Researcher: The target is a subtilisin inhibitor-like protein from Kineococcus: MSSSASPSGPVSASATGSSVTVTVDDGNGGRQTWELSCSADGVVAGDHPDAQNACAAIAAAKKPWAPVPKDAACTMIYGGPQTATVKGTWDGVDVDAAFNREDGCEIARWDRIAPLLQPGTPAGRGGSGGGT

The starting nanobody, numbered sequentially, is: QVQLQESGGGLVQAGGSLRLSCAKSGRTDSVVIMGWFRQAPGKEREFVAAILLSEGHTNYADSVKGRFTILRDKGMNTAYLQMNSLEPEDTAVYYCAAFDVDEYPYDPFSFWGQGTQVTVSS

Folding the sequences together gives this model.
């Protein structure tokens, strides 16, 4: 006997949609997880507190999910203990990205999408000083 | 686009001090790190100092630790390099550089000033 699962299972509207789960660890025992969906026509969904700005920041970023290249010449400046993961699909492509603030390259990568990782924080302003 | 303009270079005797300034212009909220590099004649450009504008964290080359200090103004539009106890080996063209998140991942320091000459006489 087959289950009566509706046809809405794995046939999600992934053709133009983007949907990610964001987990942020503040490095001090605090952890938050949000769901975010961004459609090509600008509609947002999920429980992310700053969804429209988060979707806009991701769309504007160059290669937001790509890791820092191993041979990059990164400034050795510490930006704080925060880490984050983003998993899901963006514009039809699988996303499994990790973020931190351990050097200048990682800080810049984080700060470019700060509205996603720190709701209420403009791009370029991430870190402990960016929150309310 | 970010534009950088250095000032404050000049001739100074060994043991003296100079303060370099680098002003960034335009709407530059996406610049997260400013730094200083230098290039002596016949040598490669080398890192001197950098500052994370939002947090004030710094990093220095070993050759300048304890003698040079990188600072920023409250508005985060200007970085300074205070150079104390100058030695003839500090003679170089000093360049300001900016790390802009909009240019990542192509080049961590994408914007550079024209340079300012520092000459330390013995």
């Amino acid at each position: 006997m087959s289950s009566s699962a509706s046809p809405s299972g794995p046939v999600s509207a992934s053709a133009t949609g983007s949907s990610v789960t964001v987990t942020v660890d503040d490095g001090n025992g605090g952890r938050q997880t949000w769901e975010l969906s961004c459609s090509a026509d600008g509609v947002v969904a999920g429980d992310h507190p700053d969804a429209q700005n988060a979707c806009a920041a991701i769309a504007a970023a160059k290669k937001p999910w790509a890791p820092v290249p191993k041979d990059a010449a990164c400034t050795m400046i510490y930006g704080g203990p925060q880490t984050a993961t983003v998993k899901g699909t963006w514009d039809g492509v699988d996303v499994d990205a990790a973020f931190n603030r351990e050097d200048g390259c990682e800080i810049a990568r984080w700060d470019r999408i700060a509205p996603l990782l720190q709701p209420g924080t403009p791009a370029g302003r991430g870190g402990s000083g960016g929150g309310t | 686009q970010v534009q950088l303009q250095e000032s404050g270079g000049g001739l100074v005797q060994a043991g003296g001090s100079l303060r370099l300034s680098c002003a960034k212009s335009g709407r530059t909220d996406s610049v997260v790190i400013m730094g200083w590099f230098r290039q002596a004649p016949g040598k490669e450009r080398e890192f001197v100092a950098a500052i994370l504008l939002s947090e004030g964290h710094t990093n220095y080359a070993d050759s300048v630790k304890g003698r040079f200090t990188i600072l920023r103004d409250k508005g985060m539009n200007t970085a300074y390099l205070q150079m104390n106890s100058l030695e003839p080996e500090d003679t170089a063209v000093y360049y300001c550089a900016a790390f802009d998140v909009d240019e990542y991942p192509y080049d961590p320091f994408s914007f550079w000033g024209q340079g300012t000459q520092v000459t330390v006489s013995s």

Modeller: Every structure and every effect on binding here comes from computation, not experiment.

Researcher: What is the expected binding outcome of aspartate in place of the nanobody's Tyr104?

Modeller: Probably diminished binding. This CDR3 tyrosine only grazes the target's Lys62, Ala66 and Pro67, yet with aspartate the nanobody has no reliable pose. Such light contacts do not explain the loss, and the starting design remains the baseline.

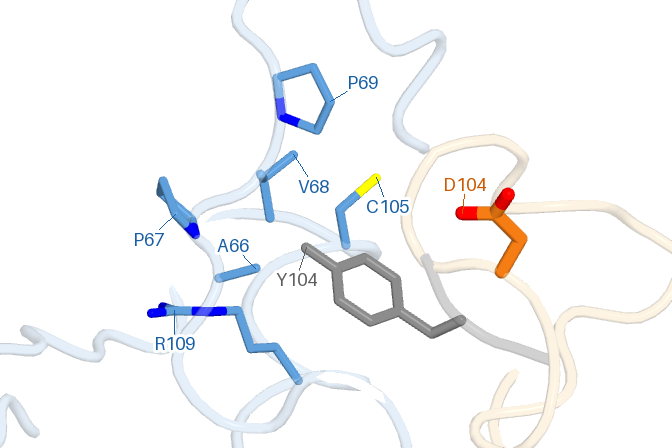
Aspartate (orange) in place of Tyr104 (gray), with target residues in blue, including Ala66, Pro67 and Val68. Here and below, any dashes link polar atoms that lie close in one sampled model; a bond that most other predictions lack is treated as absent in the text.

Researcher: So if I introduce isoleucine in place of Leu52, does binding go down?

Modeller: Yes, it is predicted to drop sharply. Leu52, in CDR2, rests against the target's Ile77 and Ile107, and the isoleucine candidate finds no dependable placement. Both are hydrophobic, but isoleucine branches nearer the backbone, so this patch probably selects for shape.

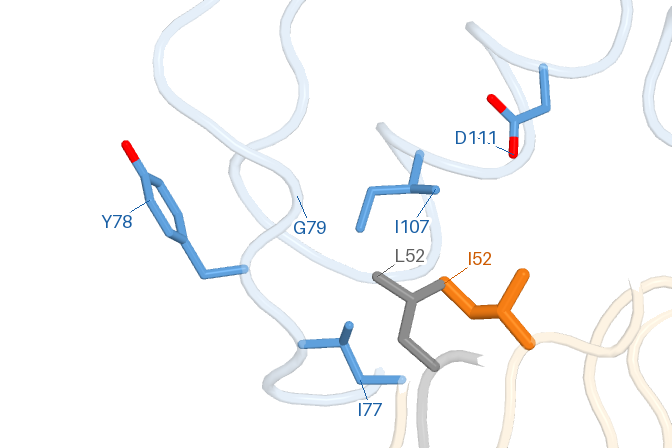
Isoleucine in place of Leu52, with the target's Ile77 and Ile107.

Researcher: If threonine were put in place of Asp102, would binding suffer?

Modeller: No, predicted binding actually improves. Asp102, in CDR3, forms a salt bridge with the target's Arg112, whereas threonine makes no lasting contact. Elsewhere, the nanobody's Ser54 gains a hydrogen bond to the backbone of target Gly126, while its Val101 and Pro108 lose some packing. The salt bridge is evidently dispensable, though the contacts leave the gain unclear. This becomes the baseline.

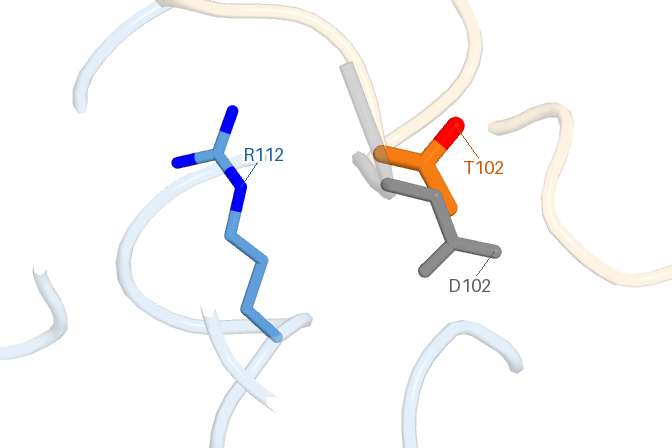
Threonine in place of Asp102, with the target's Arg112.

Researcher: Does glutamine in place of both Ile51 and Ser54 strengthen or weaken the complex?

Modeller: It weakens the modelled complex greatly. In CDR2, Ile51 brushes the target's Ile77 and Ser54 bonds to its Gly126 backbone. With two glutamines, no convincing pose emerges. The blame could lie with either mutation, and both are discarded.

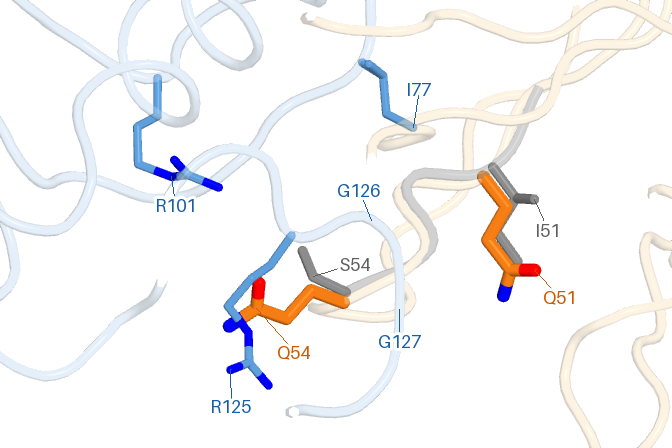
Glutamines in place of Ile51 and Ser54, with the target's Ile77 and Gly126.

Researcher: What is the expected outcome of phenylalanine in place of Leu52?

Modeller: Probably weaker binding. The ring keeps leucine's contact with the target's Ile107 but gives up Ile77. The nanobody's Phe37 and Phe47 gain packing, while its Ser54 and Asn59 lose hydrogen bonds to the target backbone. As with isoleucine, a different shape seems to fit less well, so leucine stays.

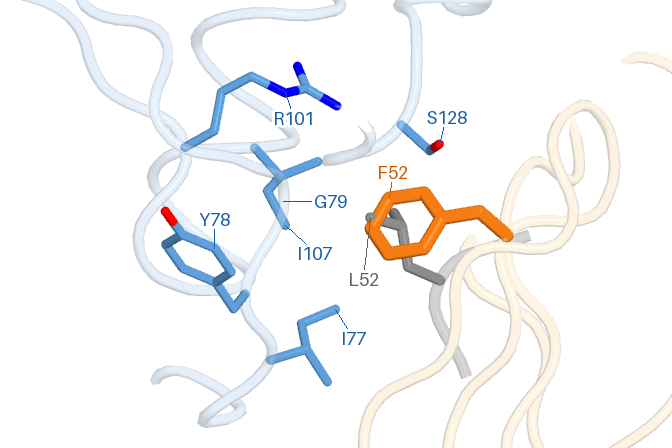
Phenylalanine in place of Leu52, with the target's Ile77 and Ile107.

Researcher: If I introduce leucine in place of Ser30 and asparagine in place of Thr102, does binding go down?

Modeller: No, the prediction is that it goes up. Neither old residue holds a steady contact. Now Leu30, in CDR1, lies against the target's Ala123, and Asn102 hydrogen-bonds to its Arg112. The nanobody's Val101 also trades a backbone hydrogen bond to that arginine for packing. Either mutation could be responsible, and both enter the baseline.

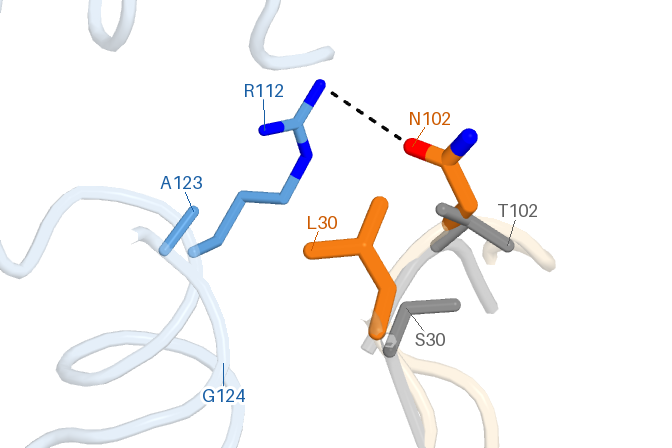
Leucine in place of Ser30 and asparagine in place of Thr102, with the target's Ala123 and Arg112.

Researcher: With leucine in place of Val31 and histidine in place of Val101, would binding suffer?

Modeller: Yes, severely, according to the prediction. Val31, in CDR1, just reaches the target's Arg125, while Val101, in CDR3, sits against its Ala108 and Arg112. The candidate has no trustworthy pose. Larger side chains may crowd the interface, but their effects cannot be separated. Both valines stay.

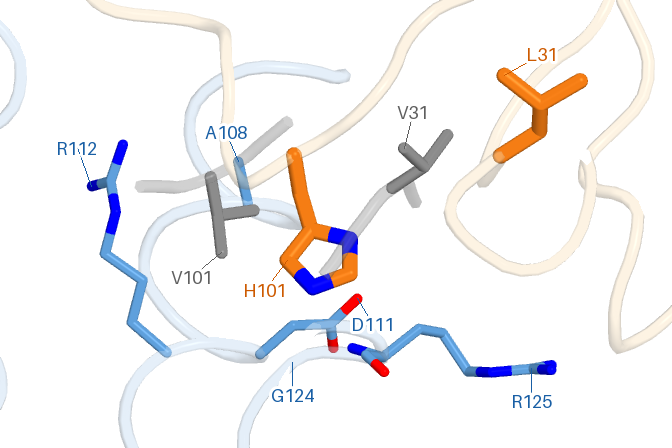
Leucine in place of Val31 and histidine in place of Val101, with the target's Ala108, Arg112 and Arg125.

Researcher: Does isoleucine in place of Val32 strengthen or weaken the complex?

Modeller: It is predicted to do neither. This CDR1 valine contacts the target's Asp111 and Gly124. Isoleucine keeps Gly124 and exchanges Asp111 for Ile107 and Ala108, apparently an even trade. The baseline keeps valine.

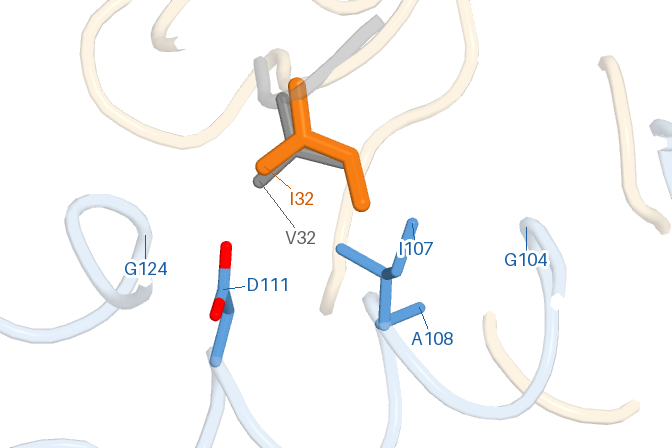
Isoleucine in place of Val32, with the target's Ile107, Ala108, Asp111 and Gly124.

Researcher: What should I expect from glutamine in place of Leu30 and isoleucine in place of Val31?

Modeller: Probably much weaker binding. Where leucine presses on the target's Ala123, glutamine only skims it and Gly124, and isoleucine loses valine's faint contact with target Arg125. The nanobody's Val32 also leaves Gly124. CDR1 seems to loosen, through either mutation or both, and neither is kept.

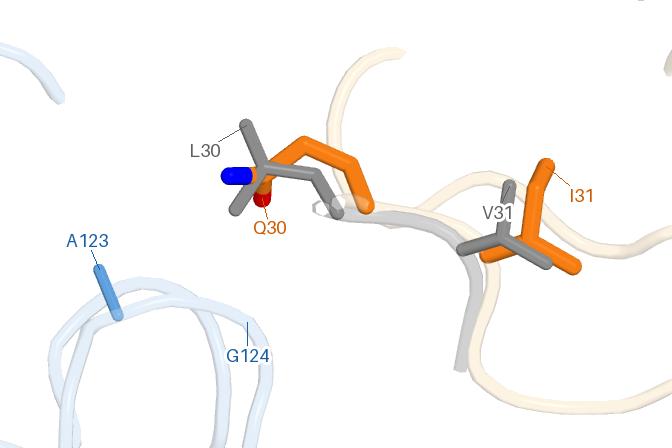
Glutamine in place of Leu30 and isoleucine in place of Val31, with the target's Ala123 and Gly124.

Researcher: So if I introduce threonine in place of Phe99, does binding go down?

Modeller: Yes, computed binding falls steeply. The CDR3 ring lies on the target's Ala108, whereas threonine only brushes its Thr75. The pose shifts, and the nanobody's Leu30 and Val32 lose their packing. The ring's bulk probably helps seat the whole nanobody, so phenylalanine stays.

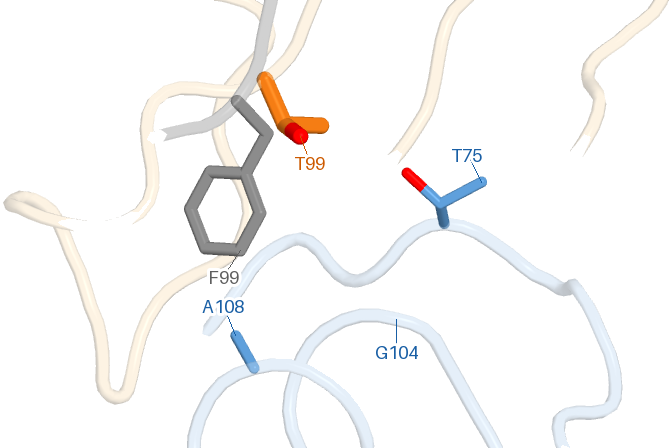
Threonine in place of Phe99, with the target's Thr75, Gly104 and Ala108.

Researcher: If glutamine were put in place of Tyr106, would binding suffer?

Modeller: No, it is expected to hold steady. This CDR3 tyrosine hardly reaches the target's Lys63, and glutamine makes no stable contact, so there seems little to lose. The nanobody's Val101 regains its backbone hydrogen bond to target Arg112, but the baseline stands.

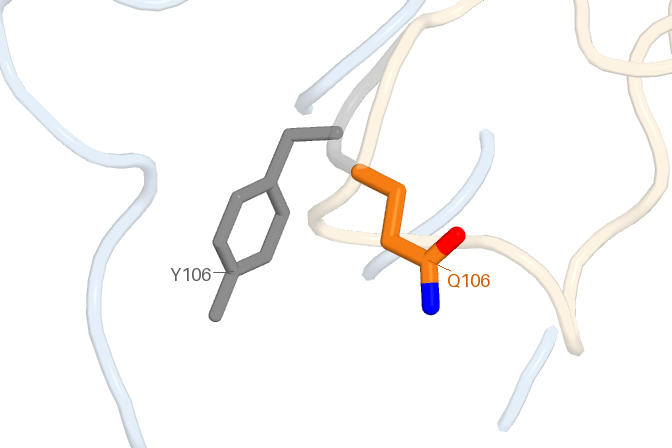
Glutamine in place of Tyr106, with the old binder laid onto the new pose and no target residue close enough to draw.

Researcher: Does serine in place of Val32 strengthen or weaken the complex?

Modeller: It weakens it greatly in the prediction. Valine sits snugly against the target's Asp111 and Gly124, which serine scarcely touches. Since isoleucine is tolerated, the position likely needs more nonpolar bulk than serine offers. Valine stays.

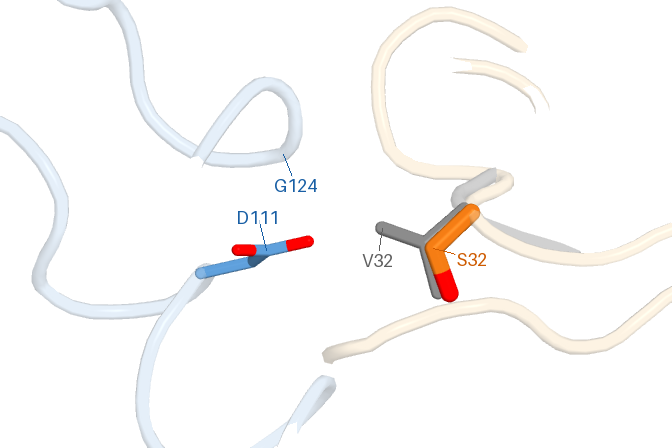
Serine in place of Val32, with the target's Asp111 and Gly124.

Researcher: What is the expected outcome of valine in place of Asn59?

Modeller: Probably improved binding. Asn59, in CDR2, leans on the target's Met76 and hydrogen-bonds to its backbone. Valine gives up that bond but packs against both Met76 and Ile77. The nanobody's His57 also gains contact with Ile77, and its Arg72 with target Thr132. Covering hydrophobic side chains seems worth more here than the hydrogen bond. Valine joins the baseline.

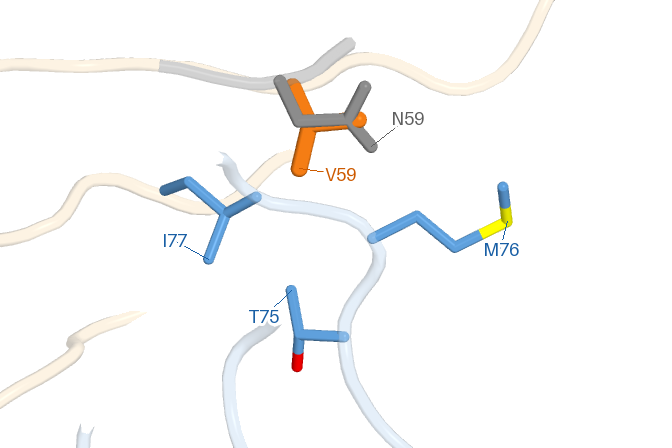
Valine in place of Asn59, with the target's Met76 and Ile77.

Researcher: If I introduce aspartate in place of Glu55 and tyrosine in place of Phe99, does binding go down?

Modeller: No, predicted binding stays about level. Glu55, in CDR2, touches the target's Gly127 and bonds to the backbone of its Ser128 and Gly129, while the shorter aspartate only grazes its Gly79. Tyrosine keeps phenylalanine's contacts with target Gly104 and Ala108, losing Cys105. The glutamate's bonds may be dispensable, unless the two mutations offset each other. Neither is adopted.

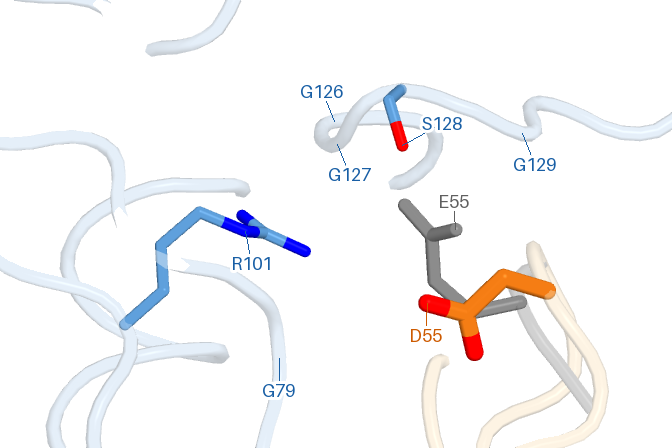
Aspartate in place of Glu55, with the target's Gly79, Gly127, Ser128 and Gly129.

Researcher: With phenylalanine in place of Asp29, would binding suffer?

Modeller: Yes, it is predicted to. At this CDR1 position, both residues merely skim the target's Ala123, Gly124 and Arg125. The nanobody's framework residues Arg72 and Lys74 lose contact with target Thr132. Removing a negative charge near Arg125 may matter, but the local contacts do not settle it. Aspartate stays.

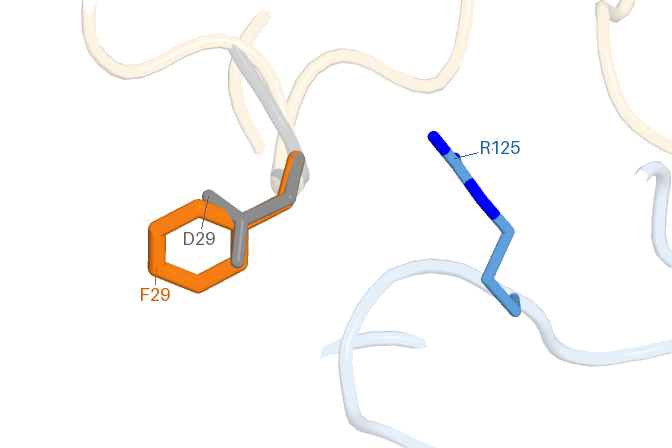
Phenylalanine in place of Asp29, with the target's Arg125.

Researcher: Do isoleucine in place of Val32 and glycine in place of Tyr106 strengthen or weaken the complex?

Modeller: They do neither in the model. Isoleucine again exchanges the target's Asp111 for Ile107 and Ala108, and glycine sheds only faint contacts with its Lys62 and Lys63. This agrees with the earlier single mutations at both positions, and the baseline is unchanged.

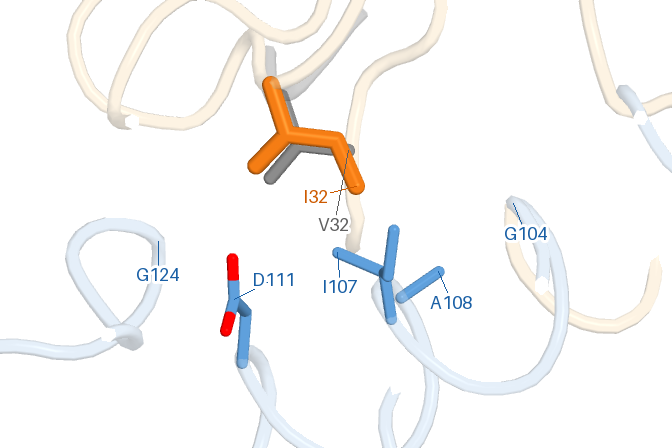
Isoleucine in place of Val32, with the target's Ile107, Ala108, Asp111 and Gly124.

Researcher: What is the expected outcome of histidine in place of Leu30?

Modeller: Probably diminished binding. Histidine still meets the target's Ala123, but the nanobody loses hydrogen bonds from its Val31 backbone to target Arg125 and from its Glu55 to the backbone of target Gly129. A more polar ring may seat this target loop less well, so leucine stays.

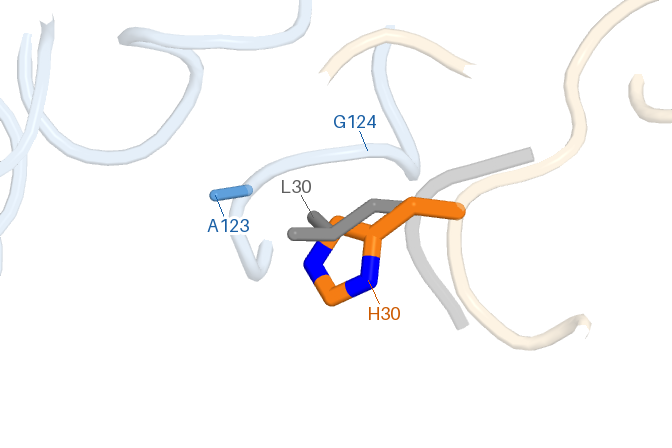
Histidine in place of Leu30, with the target's Ala123 and Gly124.

Researcher: Which design comes out best overall?

Modeller: The one with leucine in place of Ser30, valine in place of Asn59 and asparagine in place of Asp102. It has a confidently modelled interface and far better predicted binding than the start.

Its sequence is: QVQLQESGGGLVQAGGSLRLSCAKSGRTDLVVIMGWFRQAPGKEREFVAAILLSEGHTVYADSVKGRFTILRDKGMNTAYLQMNSLEPEDTAVYYCAAFDVNEYPYDPFSFWGQGTQVTVSS

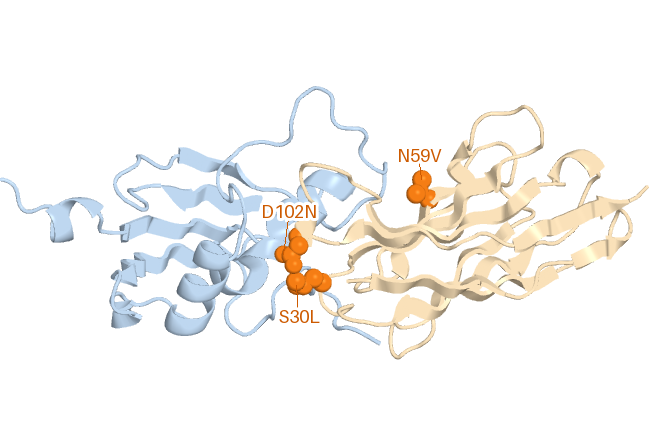
The final complex, with the target pale blue, the binder pale orange and the side chains that differ from the start as orange spheres.

Researcher: What does this target want from a binder?

Modeller: The predictions favor well-fitted nonpolar side chains. In CDR2, that means leucine at 52 against the target's Ile77 and Ile107, and valine at 59 over its Met76 and Ile77. In CDR1, they favor leucine at 30 on target Ala123 and valine or isoleucine at 32 by target Gly124. In CDR3, they favor an aromatic ring at 99 on the helix bearing target Ala108, and tyrosine at 104, which in the best design lies against the target's Val68 and that same helix. A neutral polar residue suits 102, while 106 appears tolerant.

The predictions argue against isoleucine or phenylalanine at 52, small polar residues at 32 or 99, histidine at 30, aspartate at 104 and phenylalanine at 29. Mutations at 31, 51, 54 and 101 fare poorly too, though they appear only in pairs. Against this target, the predictions favor keeping close packing over preserving every salt bridge or hydrogen bond.